# Reading a minibinder interface on translation initiation factor 2D

A single leucine sits on a short strand of the target, where a binder can both hydrogen-bond to its backbone and pack against its side chain. The target is translation initiation factor 2D from Tetraselmis sp. GSL018, possibly just one domain of it, and the binder is a mostly helical protein of 85 residues.

Target sequence: MLPQQLISRGSVRVLKKGNLSPISIQTKKRQGNKKVTCVVGLETFAVDPKQFANRVQRRFACSASYDELEGSKNKNHYEIVIQGDKATQIAHLLMDDYGVPQKFISNADACSRKGK

Starting binder: SSPEERARRVFERILRMIEENDEVDLIEVMKRILSYKDPEKVLKNLINLLKRNRKEAKRVLGSESSFEFLVAYFENNLERIKAMQ

Computed backbone of the complex, before any changes:
Amino acid sequence: MLPQQLISRGSVRVLKKGNLSPISIQTKKRQGNKKVTCVVGLETFAVDPKQFANRVQRRFACSASYDELEGSKNKNHYEIVIQGDKATQIAHLLMDDYGVPQKFISNADACSRKGK
Amino acid sequence: SSPEERARRVFERILRMIEENDEVDLIEVMKRILSYKDPEKVLKNLINLLKRNRKEAKRVLGSESSFEFLVAYFENNLERIKAMQ
């Protein structure tokens, strides 16, 4: 009971040796006043991008997709694109369900933990 | 064995995993802690060991940010255990 609850709630699985880059959450405007929320850096905490996108879709009833970043960067760097302006909700999801400390989430608008 | 001895074994295991594999499986660590009959005390002692051995732990983890994350991770889980009691 207790061990299963703590382990099965999407906790960060692996901590890698070396410097940790924060997860970046950024809201961007799209055509027609649409907004999307972009998340990069999940690999720092070995969070699976597909499982994360699925969790977001279920939790917030919105579309979410993932794609590997291009360029000279090495593989395994993903961007998650989420329908709407969800930066605050995504930051809380990472803190509450994944156990990512707030200082490792880069988006000041997502900092308020409690109060509203 | 005492909660202090168990916490020391977990601390040493974390450092060994990182030294051998460049990473530590946090879920496996938490499963081990939760398998003891008093996991709250073991986890509290582990957090204290990390803090008292900050220099060595930061050296093995490879950065201050990794050390800060690990302490925060265990402190968060300690609070979750307390909330379930």

The structures here are predicted, and every effect comes from a computed assessment of the interface, not from a measurement.

That leucine is the target's L15. The binder's V24 pairs with it, while the binder's fourth helix lies across the target's L20, P101 and F104 and runs on toward the target's N-terminus. Each candidate is built from the best design so far, called the reference, and compared with it.

## The patch around the target's L6 and I7

The first candidate changes N to F at position 77, in the fourth helix, where the asparagine only grazes the target's L6. The interaction is predicted to strengthen, and this becomes the reference. F77 also just brushes L6, but the binder's Y73 gains a hydrogen bond to the backbone of the target's V12. The ring may help by settling the helix against this nonpolar patch.

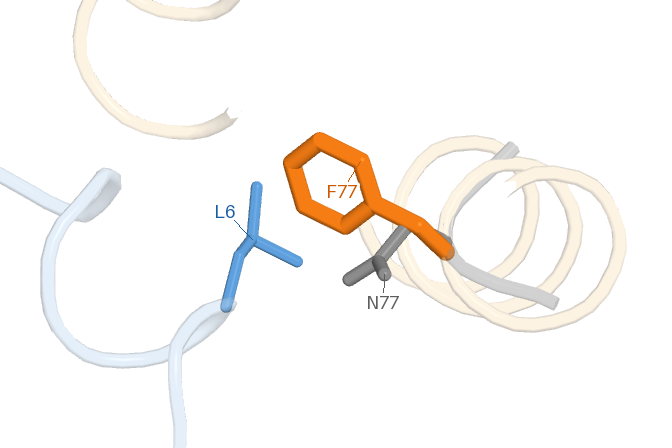
N to F at position 77 beside the target's L6, with the old side chain in gray, the new one in orange and target residues in blue. Here and below, any dashes link polar atoms that lie close in one sampled model; the text follows the consensus of the predictions, so the two can differ.

Next come I to Y at position 27 and R to Q at position 80. I27, in the second helix, rests on the target's I7 and R13, while R80, in the fourth, lies against the target's L6 and hydrogen-bonds to its backbone. Modelled binding deteriorates. Y27 keeps both neighbours and gains a backbone hydrogen bond with R13, but Q80 loses the bond to L6. That loss may matter, though either substitution could be responsible.

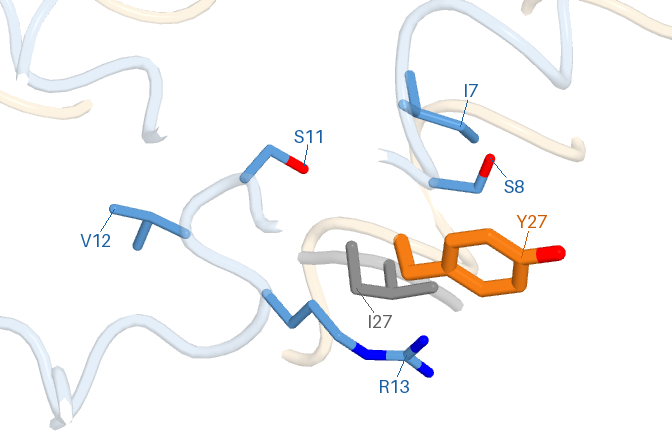
I to Y at position 27, with the target's I7, S8 and S11 to R13.

## The target's K17 to L20 loop and the L6 edge

This candidate combines L to I at position 61 with I to V at position 81. L61, in the third helix, shares a backbone hydrogen bond with the target's G18, and I81 lightly touches the target's L6. With both installed, the design is expected to be a far inferior binder. The prediction finds no reliable way to seat it. Both new residues branch close to the backbone, which helices tend to dislike, but their effects cannot be separated.

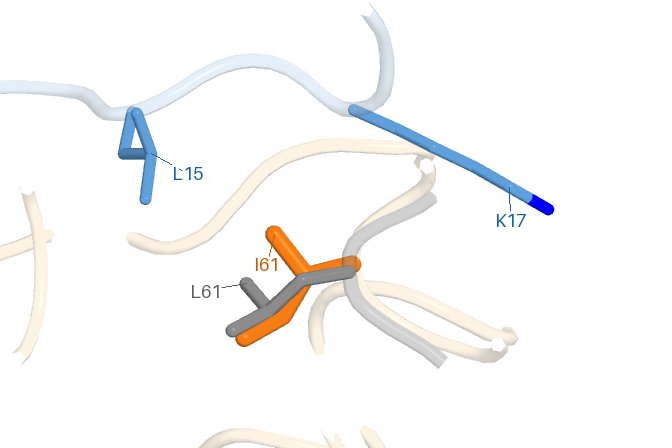
L to I at position 61, near the target's L15 and K17.

Another pairing is V to N at position 24 and R to Y at position 80. V24 meets the target's L15 through both backbone and side chain, and R80 holds the target's L6. Predicted affinity stands far below the reference's, and the binder's placement becomes uncertain. Asparagine is a poorer strand former than valine, and tyrosine removes the positive charge at 80, so either could contribute.

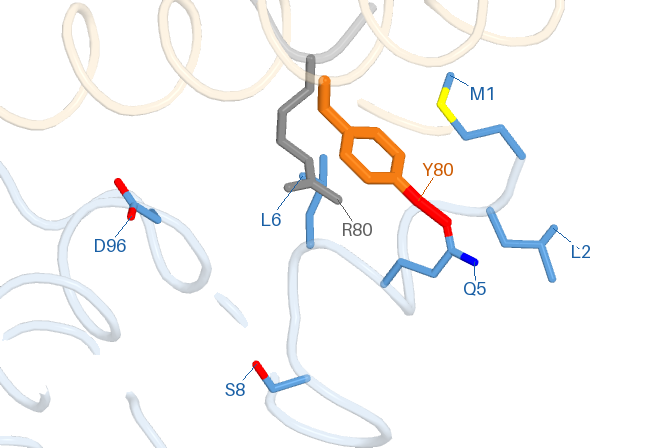
R to Y at position 80, among the target's M1, L2, Q5, L6, S8 and D96.

Now S to K at position 65 accompanies R to L at position 80. S65, early in the fourth helix, hydrogen-bonds to the target's N19 and the backbone of L20, and touches F104; R80 again starts out on the target's L6. Computed recognition is much poorer, with no trustworthy arrangement of the complex. A long lysine would probably struggle to reproduce serine's close-range bonds, but this pair does not isolate that cost.

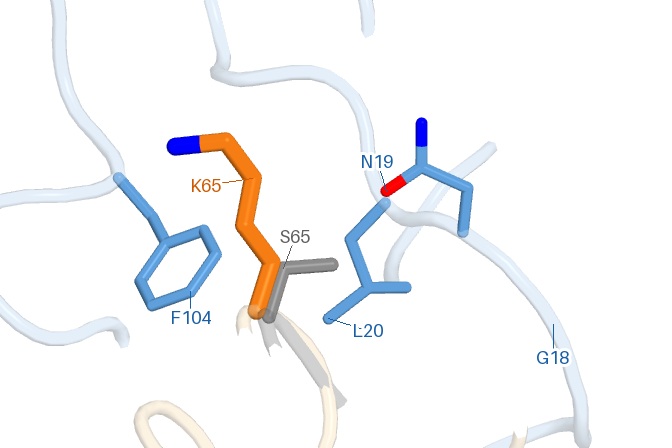
S to K at position 65, facing the target's G18, N19, L20 and F104.

A subtler substitution is D to E at position 22, in the loop before the binder's strand. D22 lies against the target's K17 and shares a backbone hydrogen bond with it. The modelled interaction weakens sharply. E22 loses K17 and only skims the target's L15, while the binder's V24 and Y73 also lose contacts. The charge is unchanged, so aspartate's shorter side chain may be what shapes this turn.

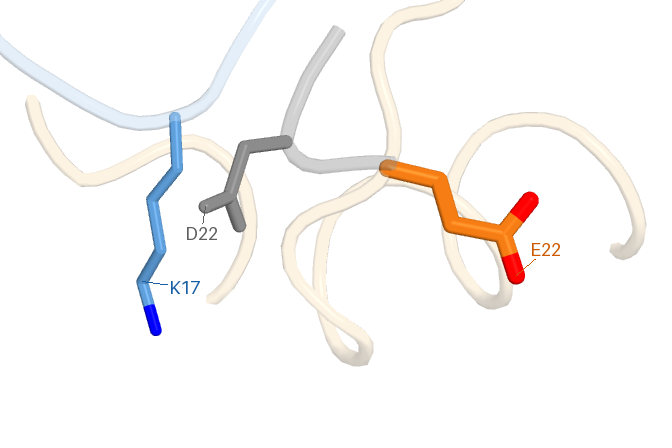
D to E at position 22, next to the target's K17.

## The pocket beside L15 and its rim

The binder's F69 fills a hydrophobic pocket formed by the target's V12, L15, L20, F45, P101 and F104. With F to W at position 69, predicted binding falls. Tryptophan touches the same residues, so the contacts alone do not explain the result. The larger ring may simply fit less comfortably.

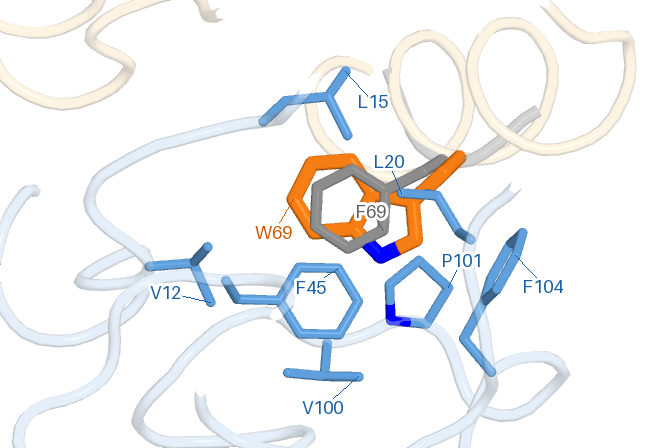
F to W at position 69, surrounded by the target's V12, L15, L20, F45, V100, P101 and F104.

Next door, the binder's L70 leans on the target's L15. With L to Y at position 70, the model anticipates an inferior binder. Y70 still reaches L15, but the binder's V24 no longer packs there, and its L26 loses side-chain contact with the target's R13 and V14. The extra bulk seems to nudge the neighbours away.

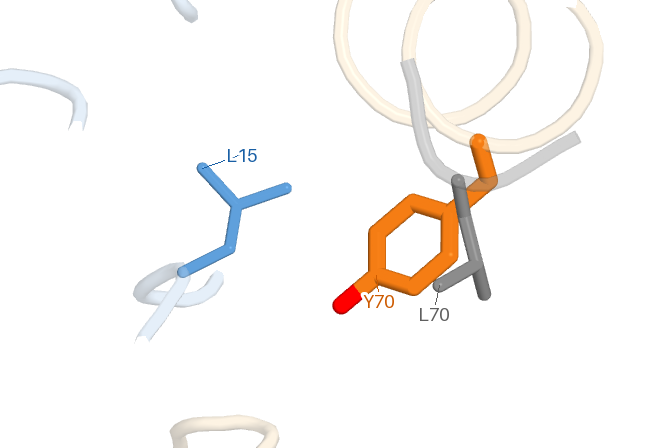
L to Y at position 70, against the target's L15.

The next candidate makes L to S at position 61 on its own, at the residue whose backbone bonds to the target's G18. Expected affinity stands below the reference's. That hydrogen bond survives, so the cause is not evident at the interface. Leucine may support the binder's own packing in a way that a small polar residue cannot.

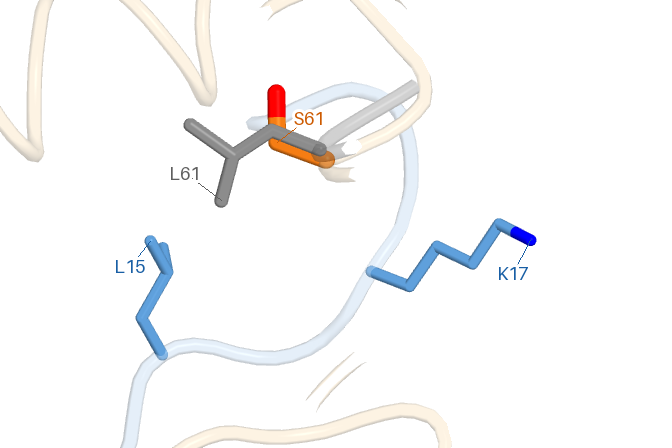
L to S at position 61, near the target's L15 and K17.

On the pocket's rim, the binder's E68 forms a salt bridge with the target's K103. After E to D at position 68, predicted recognition is about equal to the reference's, and the substitution is not kept. D68 preserves the bridge, and the binder's Y73 adds packing on the target's V12. The flexible lysine can probably accommodate either length of acid.

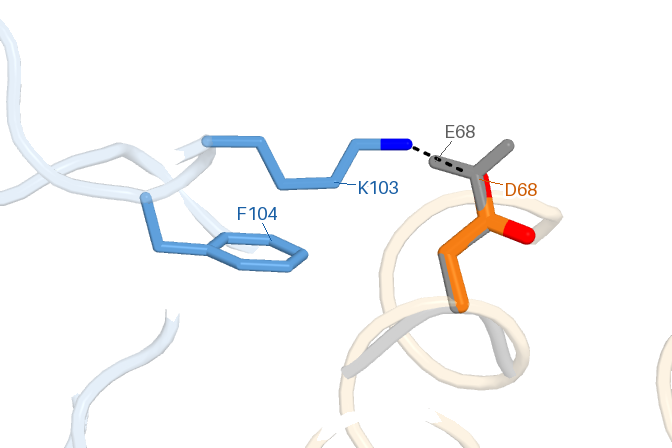
E to D at position 68, beside the target's K103 and F104.

## From the target's L6 along its strand

The reference's F77 makes only glancing contact with the target's L6. With F to A at position 77, the computed interaction weakens. Alanine still grazes L6 and the binder's I81 now packs there, but the binder's L26 loses packing on the target's R13 and V14. Since phenylalanine outperforms both asparagine and alanine, its bulk may brace the surrounding interface.

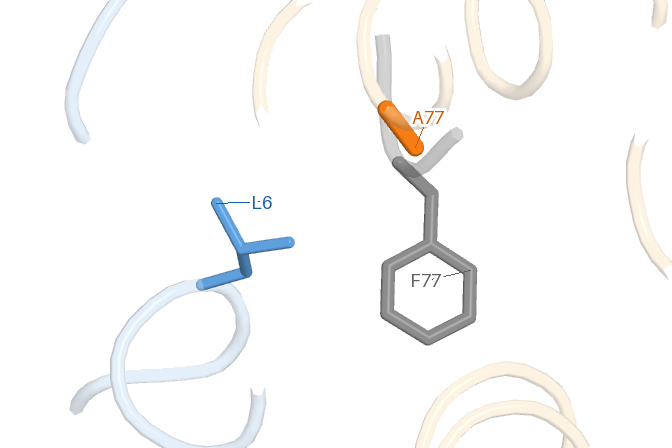
F to A at position 77, near the target's L6.

R to L at position 80 now appears alone, replacing the arginine that lies along the target's L6 and bonds to its backbone. Binding is predicted to decline. L80 hardly reaches L6, and the binder's L34 loses the target's L6 and I7. Despite these hydrophobic neighbours, position 80 seems to benefit from a long side chain with a charged tip.

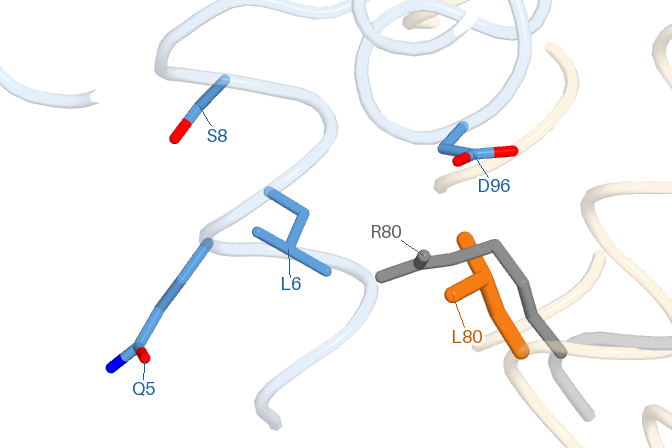
R to L at position 80, with the target's Q5, L6, S8 and D96.

The binder's L26, at the start of the second helix, covers the target's R13, V14 and L15 and shares a backbone hydrogen bond with R13. With L to F at position 26, the design is predicted to be a much inferior binder. The hydrogen bond remains, but packing on R13 goes, as does the packing of the binder's V24 on L15. A rigid ring probably fits this junction less well than leucine.

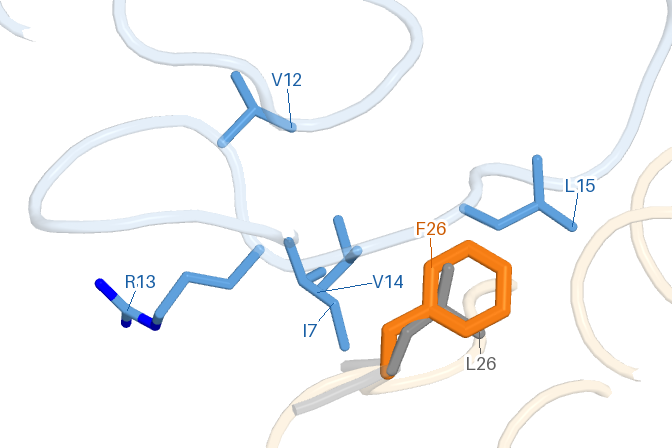
L to F at position 26, along the target's I7 and V12 to L15.

The next candidate joins I to M at position 18 with R to K at position 80. The binder's I18, in the first helix, touches the target's K17, and R80 engages the target's L6. Modelled affinity stands above the reference's, and both substitutions are carried forward.

M18 spreads across the target's L15, K16 and K17, while K80 trades L6 for a hydrogen bond to the backbone of the target's D96. The binder's D22 also gains a salt bridge with K17, although V24 stops packing on L15. Methionine's reach and lysine's new partner are both plausible contributors, and neither is tested alone.

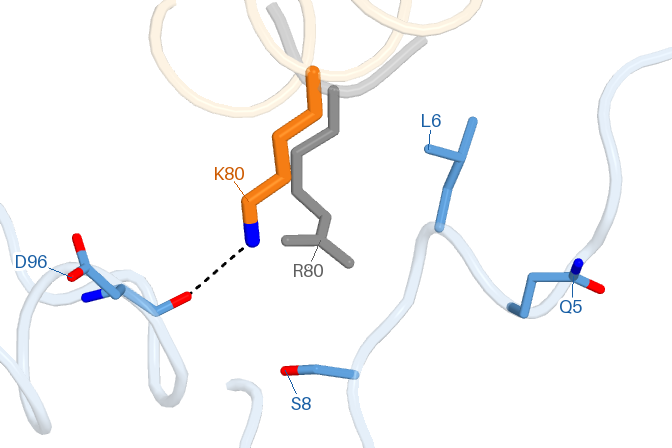
R to K at position 80, with the target's Q5, L6, S8 and D96.

Then come D to S at position 25 and I to Q at position 27. D25, on the binder's strand, skirts the target's R13, and I27 packs against that same arginine. Predicted recognition is far poorer. S25 remains a marginal contact, while Q27 packs on the target's I7 instead and shares a backbone hydrogen bond with R13. Removing a negative charge near the arginine could hurt, as could losing isoleucine's nonpolar surface.

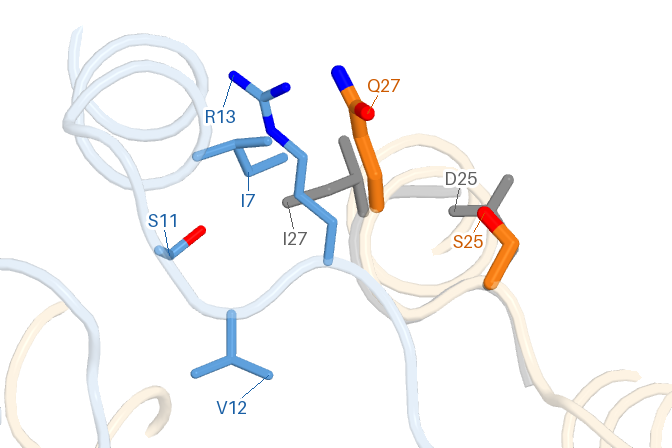
I to Q at position 27 and D to S at position 25, near the target's I7 and S11 to R13.

## The flanks at the target's P101 and L2

The binder's A72, in the fourth helix, sits against the target's P101. With A to E at position 72, the interaction is predicted to strengthen, giving a new reference. Glutamate keeps P101 and extends to the target's K103, packing against it and forming a salt bridge. The gain likely comes from giving that lysine another acidic partner alongside the binder's E68.

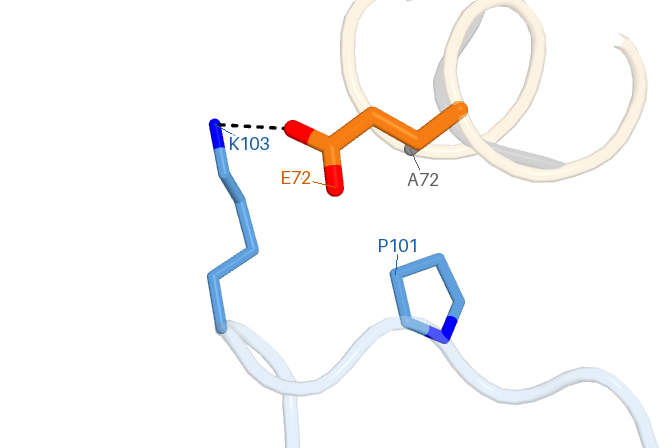
A to E at position 72, beside the target's P101 and K103.

On the other flank, L to I at position 34 is combined with F to I at position 77. L34, in the second helix, contacts the target's L2, Q4, L6 and I7, and in this reference F77 packs on L6 and I7. Computed binding deteriorates greatly. I34 keeps only L2 and I7, I77 has no stable contact with the target, and the binder's L26 and F69 both lose the target's V12. Shape apparently matters as well as hydrophobicity, though the loss cannot be assigned to one position.

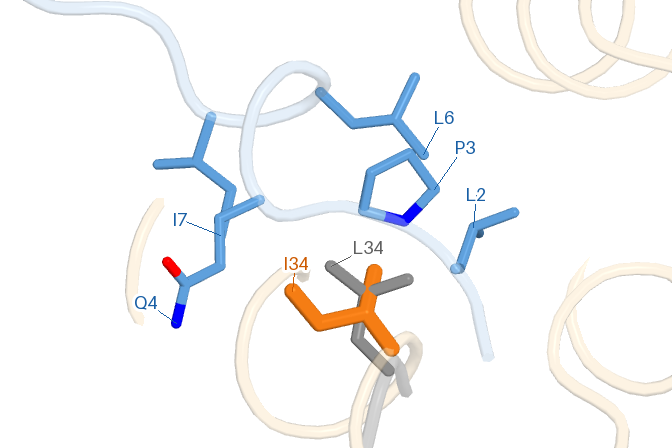
L to I at position 34, with the target's L2, P3, Q4, L6 and I7.

## What this target wants

The best design carries four substitutions: I to M at position 18, A to E at position 72, N to F at position 77 and R to K at position 80. It is predicted to bind far better than the starting design, and its interface is modelled with confidence.

Final binder: SSPEERARRVFERILRMMEENDEVDLIEVMKRILSYKDPEKVLKNLINLLKRNRKEAKRVLGSESSFEFLVEYFENFLEKIKAMQ

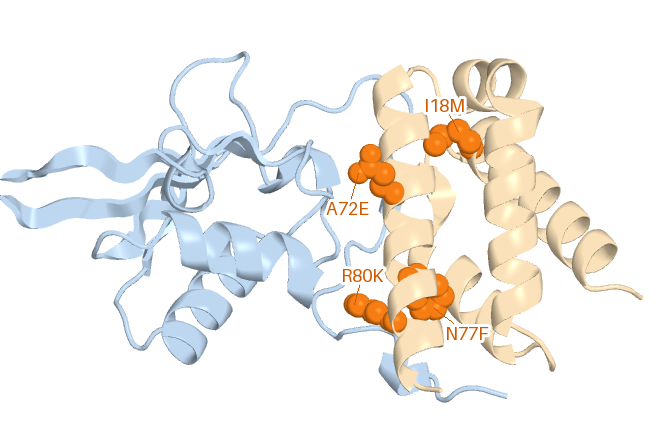
The final complex, with the target in pale blue, the binder in pale orange and the side chains that differ from the start as orange spheres.

The predictions favor a closely fitted hydrophobic centre: the binder's F69 in the pocket, and its L26 and L70 against the target's L15. Larger aromatics fare worse at all three positions. Around this centre, the binder's D22, V24, L26 and L61 make backbone hydrogen bonds with the target's R13 to G18 stretch, and the models prefer aspartate to glutamate at 22 and leucine to serine at 61.

Toward the target's N-terminus, the predictions favor phenylalanine at binder position 77 and a long, positively charged residue at 80, with lysine supported only together with methionine at 18. Facing the target's K103, they favor acids: glutamate at binder position 72, and either glutamate or aspartate at 68. The binder's V24, D25, I27, L34, S65 and I81 are sensible to keep, although the evidence for them comes only from paired substitutions.

The things to avoid, by these predictions, are extra bulk in the centre, a small side chain at 77, leucine at 80, and the assumption that a chemically similar residue will fit the same space.